A tryptophan on one of the target's helices stands out at this site, where aromatic and aliphatic side chains lie among charged ones. The target is a MalT-like TPR region domain-containing protein from Chloroflexota, and the binder is a 93-residue minibinder. All structures and outcomes here are computed, not measured.

Target sequence: MTEEKTYTLSQAQLYFAVDFHGKTWEMLEKKVRTPDENERMLDYAHASLAHWRAAGTEVRHQRGEWTLARVYAVLGEGQLALYHAQRCLQLLEGGRAEMEDFDFAFAYEALARAHAVNGNRTEARKFIDMAQKAGEAIKEKDEREVFFAEFNGGEWKGMK

Starting binder sequence: LAEALDQDDPDAPLEERLRRQYQIVIDEVRGIPLTDPDDIVSKDDFIDFLQRRLADPAFGDPDDPDEDPAERVARVRQLLLRRYLFLMRGLGR

Predicted structure:
């Protein structure tokens, strides 16, 4: 602990949203997780999302939905992964001011991966193609690199 | 940021290489000019999270003892970049 901070209630929500997001990704970064670690990962992802829903922007909300879609896909829960991937895309289609190719590429990736986990070959291929095109359109080099690192990795059940 | 993370020293000990990656991200985030108080809180919280990871006695402990050091450095690089973009992209706008 380096310093003591005072937050408004809204700022405390943002603090916990960011903190639980980081804890979620620490779990996702593991190659192997115990069942207890899987439970903790899911708890952290939902807690982060709940705090962003309370005090965050819609951009943060849709990124929280994306993270949950990834968590459920990693856990093999394809229907829950699909639900959150659909939520992610719905928030983007709601006309958010900062919704760019970066955001759409990740939403299509999440839908593609959820469908792959569910065994829905036709839908998985459709969204894989959409994710590829959106990823190629990302203007910022660092953003494009991050997208394709995520898109080219992880579980695809042979569909990619 | 990705270019800074690519300036890795493969001759250095693995834990030192990983700590350097975290510090590079901390330094990059510190340099982002923000005026919105909520954006500043989010920036400070992300820095605090990274610093708490660096202070963890278990930092650098492998979760997969068979993972090659170069693979781990590359994996951590990508995870840090993703985390940075998901938390910091769009702040100040």
């Amino acid at each position: 602990m380096t310093e003591e901070k005072t937050y408004t209630l809204s700022q405390a929500q943002l603090y916990f949203a960011v903190d639980f997001h980081g804890k979620t990704w620490e779990m996702l970064e593991k190659k192997v997780r115990t069942p207890d670690e899987n439970e903790r990962m899911l708890d952290y992802a939902h807690a982060s999302l709940a705090h962003w829903r309370a005090a965050g922007t819609e951009v943060r909300h849709q990124r929280g939905e994306w993270t949950l879609a990834r968590v459920y896909a990693v856990l093999g829960e394809g229907q829950l992964a699909l639900y959150h991937a659909q939520r992610c895309l719905q928030l983007l289609e709601g006309g958010r001011a900062e919704m760019e190719d970066f955001d759409f590429a990740f939403a299509y990736e999440a839908l593609a991966r959820a469908h792959a986990v569910n065994g829905n070959r036709t839908e998985a291929r459709k969204f894989i193609d959409m994710a590829q095109k959106a990823g190629e359109a990302i203007k910022e080099k660092d953003e494009r690199e991050v997208f394709f690192a995520e898109f080219n990795g992880g579980e695809w059940k042979g569909m990619k | 940021l990705a270019e800074a993370l690519d300036q890795d020293d493969p001759d250095a000990p693995l834990e030192e290489r990983l700590r350097r990656q975290y510090q590079i991200v901390i330094d990059e985030v510190r340099g982002i000019p923000l005026t919105d108080p909520d954006d500043i809180v989010s920036k400070d919280d992300f820095i605090d999270f990274l610093q708490r990871r660096l202070a963890d006695p278990a930092f650098g402990d492998p979760d997969d003892p068979d993972e090659d050091p170069a693979e781990r450095v590359a994996r951590v690089r990508q995870l840090l970049l993703r985390r940075y973009l998901f938390l910091m992209r769009g702040l100040g706008r």

That tryptophan is target W25, and the binder meets the surface around it mainly through helices 3 and 4. Each candidate is made from the template, the best design so far, and compared with it.

What happens with L85R and L87S in binder helix 4, where L85 rests on target F102, E143 and V146, and L87 on target V18, H21 and W52?

The pair is predicted to impair binding and is dropped. R85 forms a salt bridge with target D142 but leaves V146, while S87 hardly reaches the target. Lost hydrophobic packing is the likely cost, though neither substitution is tested alone.

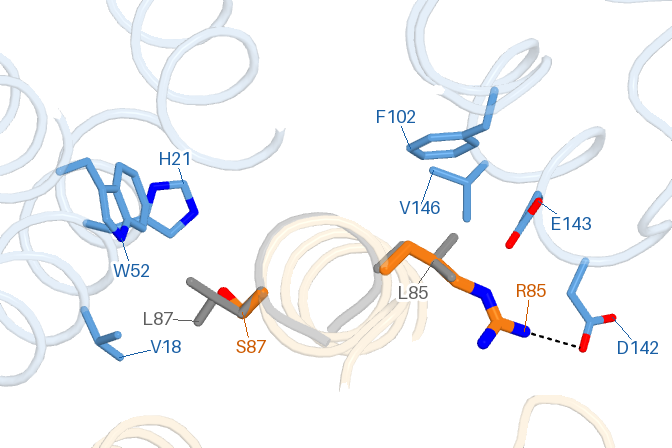
L85R and L87S near target V18, W52, F102 and D142, with old side chains gray, new ones orange and target residues blue. Dashes in these pictures mark polar contacts in a single prediction; the description keeps to bonds found in a majority of the models.

How does the binder fare with Q78M, at a helix 4 position touching target A149, and R89K, which replaces a loop arginine paired with target E100 and E143?

The modelled interface improves, and this candidate becomes the template. M78 spreads over target E145, V146 and A149, while K89 keeps the salt bridge to E143. Methionine's broader nonpolar contact may help, but its share cannot be separated from the lysine's.

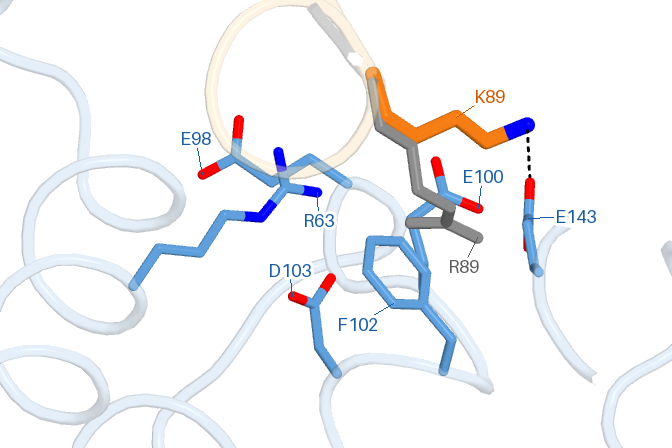
R89K beside target R63, E100, F102 and E143.

Binder F49 in helix 3 lies against target G22 and E26, and loop residue R93 pairs with target E100. What follows from F49W with R93D?

Predicted binding is about the same, so the template stays. W49 still covers G22 and hydrogen-bonds to E26, while D93 makes no lasting contact. A gain may offset a loss, or both may matter little.

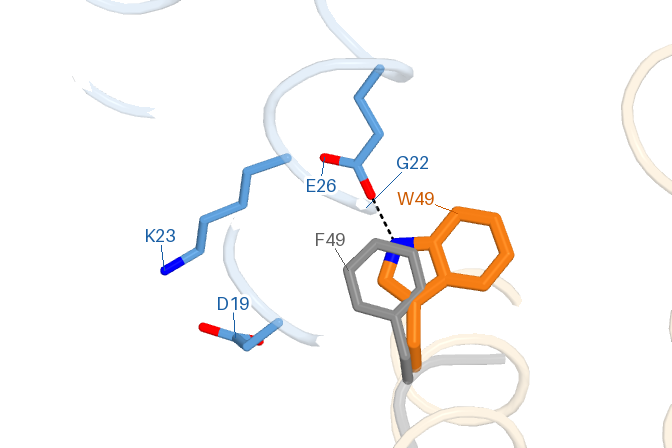
F49W with target D19, G22, K23 and E26.

Binder S42 in helix 3 only grazes target L14, V18 and R60, whereas F86 in helix 4 nestles among target H21, R63, W66 and F106. What do S42Y and F86I do?

They are expected to reduce affinity and are not kept. Y42 gains contact with target V18, W52 and R60, but I86 retains only H21. The shorter, branched isoleucine probably underfills the aromatic pocket, although the tyrosine could also contribute.

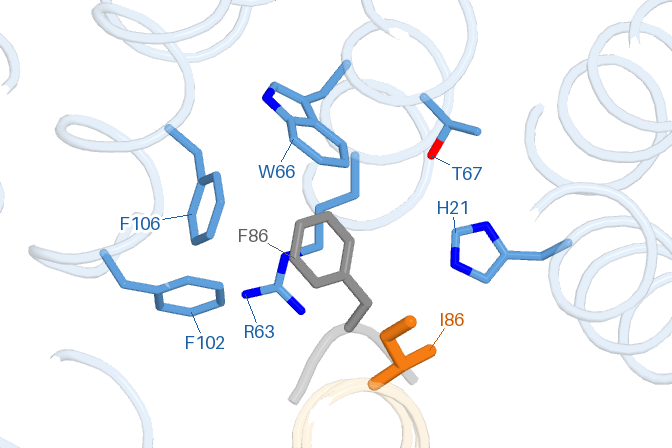
F86I among target H21, R63, W66 and F106.

What if that loosely engaged serine takes S42I instead, together with L79M at a helix 4 position touching target E29?

The predicted effect is positive, and both substitutions enter the template. I42 settles against target L14, V18 and W52, while M79 stays on E29. A nonpolar side chain plausibly suits that hydrophobic patch better than serine does, though the result belongs to the pair.

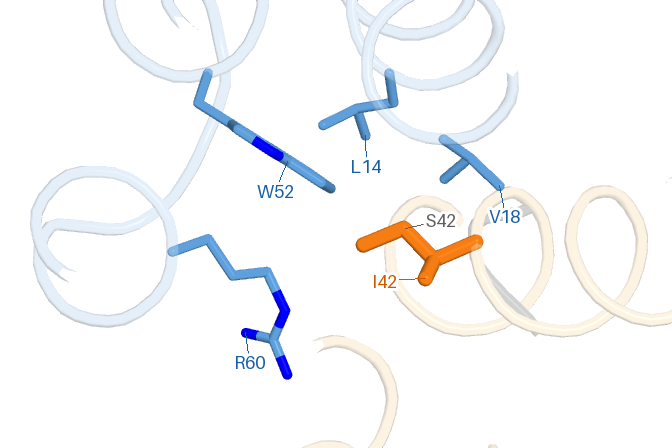
S42I facing target L14, V18, W52 and R60.

Binder R82 in helix 4 lies along target W25 and V146 and forms a salt bridge with E150. What is the effect of R82M alone?

It is expected to enhance affinity and is carried forward. M82 gives up the salt bridge, yet still touches those residues and also reaches target W66 and F106. This largely aromatic pocket seems to prefer a long, flexible, uncharged side chain.

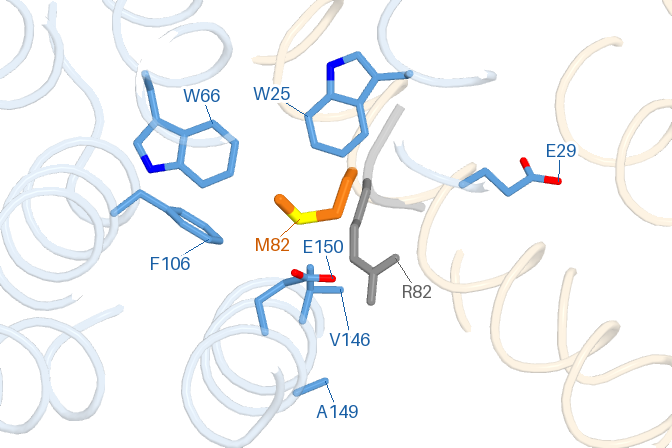
R82M amid target W25, W66, F106, V146 and E150.

Binder F49 now covers target D19, G22, K23 and E26. How does F49S compare?

This substitution is predicted to improve binding and joins the template. S49 scarcely meets E26, so its own contacts do not explain the gain. Elsewhere, binder Y22 engages target E29 and binder R83 reaches target G22. Perhaps removing a bulky ring from this polar stretch lets the binder settle differently.

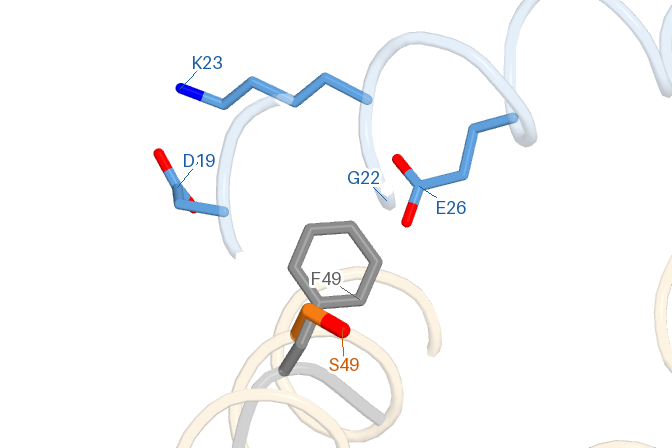
F49S opposite target D19, G22, K23 and E26.

What comes of D45F with F86L, given that binder D45 in helix 3 hydrogen-bonds to target Y7 and touches Y15 and V18, while F86 contacts target R63, W66, F102 and F106?

The predicted effect is neutral, and neither is adopted. F45 trades the hydrogen bond for packing against target Y7 and L14. L86 keeps R63 and W66 and exchanges the phenylalanines for target H21 and W25. Leucine may be an adequate filler, or F45 may compensate for it.

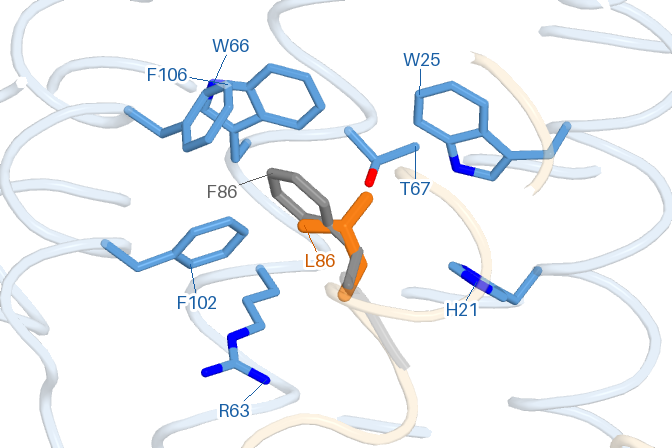
F86L surrounded by target H21, W25, W66, F102 and F106.

Binder F46 in helix 3 just brushes target V18, and K89 forms salt bridges with target E100 and E143. Where do F46W and K89Q lead?

The modelled interface deteriorates, so the template stands. W46 remains almost out of contact. Q89 hydrogen-bonds to E143 but loses both salt bridges, which suggests that this acidic patch favors a positive charge, although an effect of the tryptophan cannot be excluded.

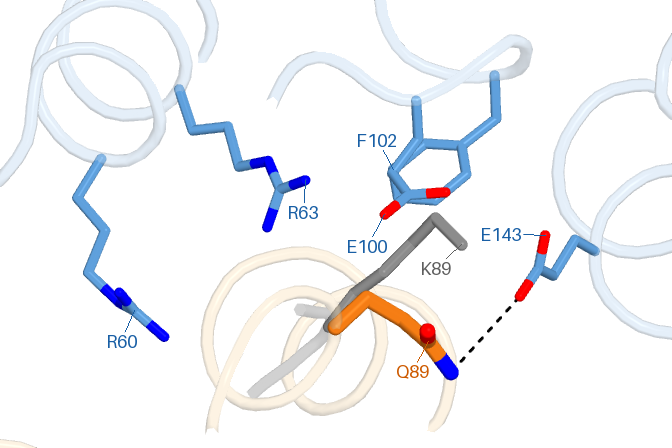
K89Q near target R63, E100, F102 and E143.

What about D38L, where helix 3 touches target L14, combined with R75E, where a helix 4 arginine hydrogen-bonds to the backbone of target E29 and leans on K31?

The predicted effect is negative, and the candidate is set aside. L38 adds contact with target S10 and Q11, and E75 pairs with K31. Glutamate cannot donate the arginine's hydrogen bond, however, and binder Y22 also leaves E29. Those losses may outweigh the gains.

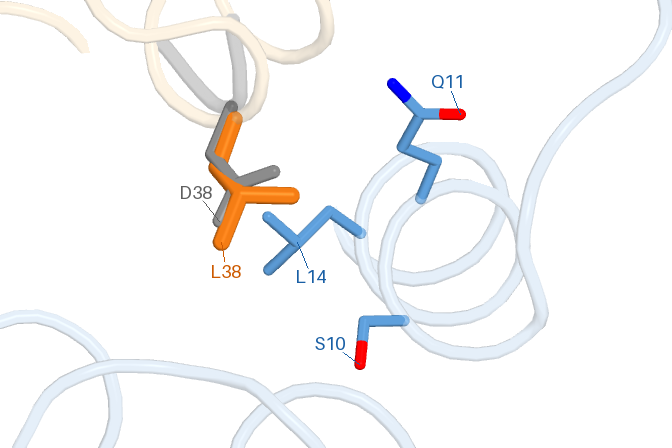
D38L alongside target S10, Q11 and L14.

Binder M79 now sits against target W25, L28 and E29, while loop residue G92 has no stable partner. Do M79R and G92S change anything?

Expected affinity stays roughly level, and the template is retained. R79 keeps the same neighbors, adding a hydrogen bond to the L28 backbone and a salt bridge with target E150, while S92 remains free. Arginine's long stem probably stands in for methionine, with its polar bonds merely repaying the cost of shedding water.

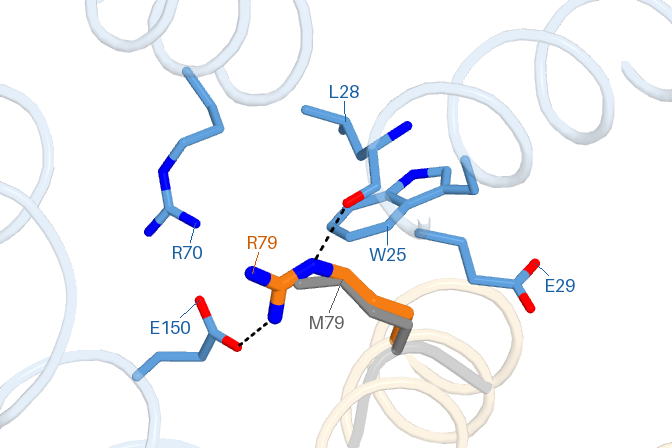
M79R with target W25, L28, E29 and E150.

How does R75L fare by itself, replacing the binder arginine that holds the backbone of target E29 and touches K31?

It is predicted to impair binding and is left out. L75 still contacts K31, but the hydrogen bond disappears, and binder D63 and D64 lose their packing on that lysine. Since neither leucine nor glutamate can supply the bond, it is a likely source of arginine's value here.

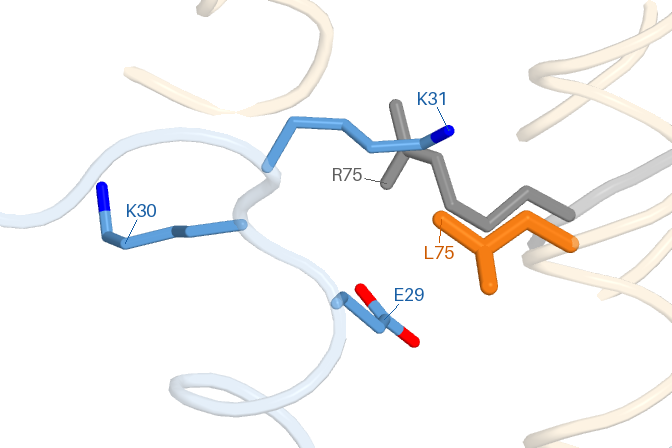
R75L next to target E29, K30 and K31.

Binder V76 in helix 4 touches target E29. What does V76I bring?

The modelled interface is essentially unchanged, so valine stays. I76 meets the same glutamate, and its extra carbon apparently finds nothing further to cover.

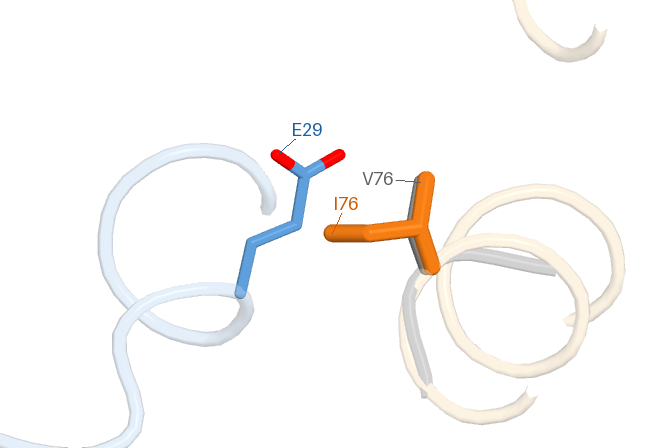
V76I beside target E29.

And what of V76K at that contact with target E29, combined with M82V, which replaces the methionine lodged among target W25, W66, F106, V146 and E150?

This combination is expected to reduce affinity and is discarded. K76 gains a salt bridge and a hydrogen bond with E29, but V82 falls short of W66 and F106. Lost reach into the pocket is the likelier cause and agrees with R82M, though the lysine may play a part.

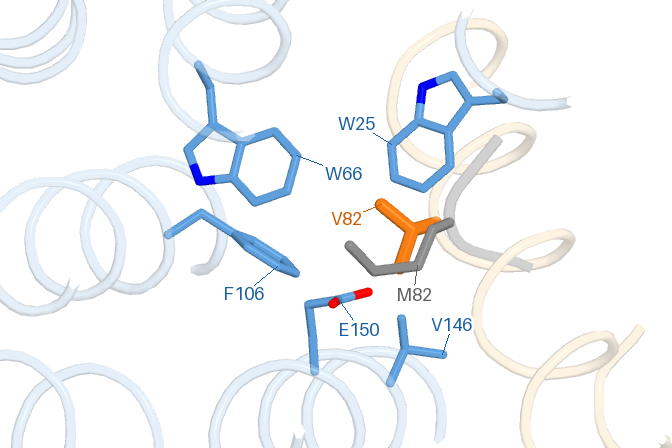
M82V among target W25, W66, F106, V146 and E150.

Binder S49 makes only glancing contact with target E26. Does S49D matter?

The predicted effect is negative, and serine remains. D49 puts a negative charge close to target D19, so repulsion is a reasonable explanation. Binder Y22 also loses its hold on target E29.

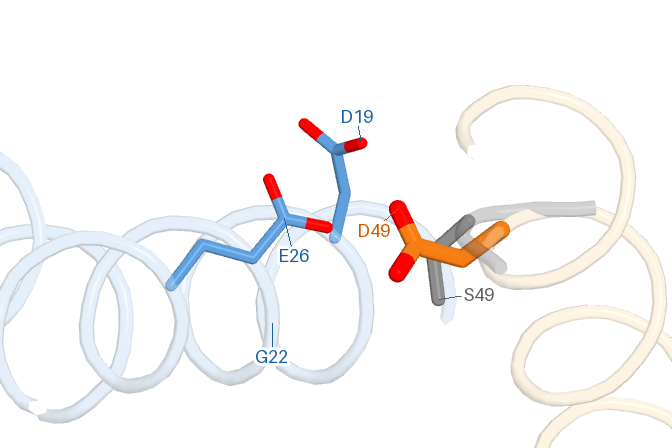
S49D facing target D19, G22 and E26.

Binder loop residue D64 touches target V32 and pairs with K31, while L81 in helix 4 rests on target V146. What results from D64Q and L81M?

Predicted binding hardly moves, and the template is kept. Q64 loses the salt bridge and most of its contact, while M81 stays on V146. The loop's charge pair may be worth little, or a new one between binder R53 and target E26 may replace it.

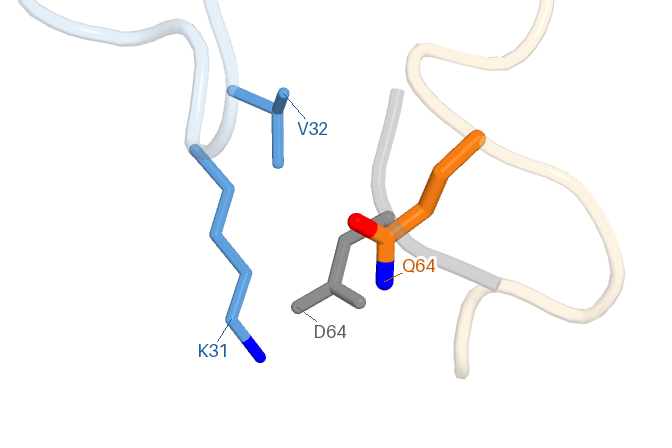
D64Q near target K31 and V32.

In helix 4, binder E71 skims target K31, and F86 occupies the pocket of target R63, W66, F102 and F106. How do E71S and F86G turn out?

The modelled interface deteriorates, and neither is taken up. S71 has no persistent contact, and G86 offers only backbone hydrogen bonds to target R60 and R63. The emptied pocket probably accounts for much of this, and glycine may also loosen the helix.

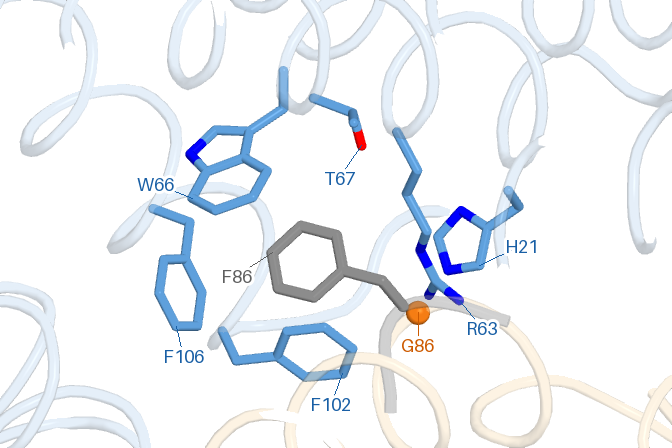
F86G with target R63, W66, F102 and F106.

The best design overall is the template carrying S42I, F49S, Q78M, L79M, R82M and R89K. It is predicted to bind far better than the starting binder, and its interface is modelled with confidence.

Final binder sequence: LAEALDQDDPDAPLEERLRRQYQIVIDEVRGIPLTDPDDIVIKDDFIDSLQRRLADPAFGDPDDPDEDPAERVARVRMMLLMRYLFLMKGLGR

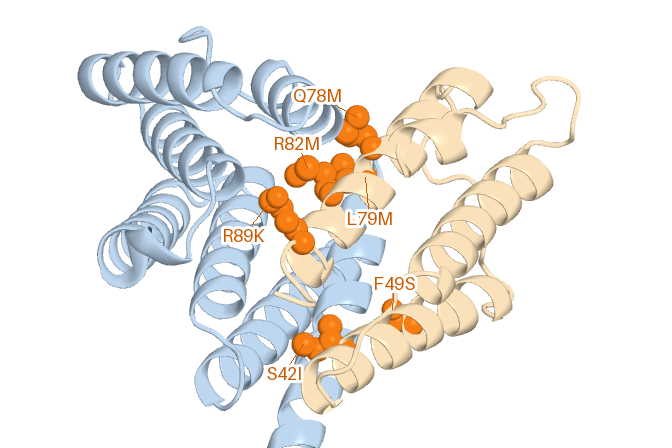
The whole final complex, with the target pale blue, the binder pale orange and side chains that differ from the start as orange spheres.

The predictions favor a binder whose helix 4 fills the target's aromatic surface with nonpolar side chains. The clearest case is methionine at 82, reaching past target W25 to W66 and F106. Paired substitutions also support phenylalanine at 86, where leucine may be tolerated, leucines at 85 and 87, and methionine at 78. Position 79 appears to accept either methionine or arginine. On helix 3, the favored residues are isoleucine at 42, against target V18 and W52, and a small, neutral serine at 49.

Around this core, the predictions favor arginine at binder position 75 for the backbone of target E29 and, less certainly, a positive charge at 89 for target E100 and E143. They disfavor an aromatic ring or an acid at 49, along with candidates that shorten 82, put isoleucine or glycine at 86, or make 85 and 87 polar. In these models, a new salt bridge at the rim does not make up for lost packing in the core.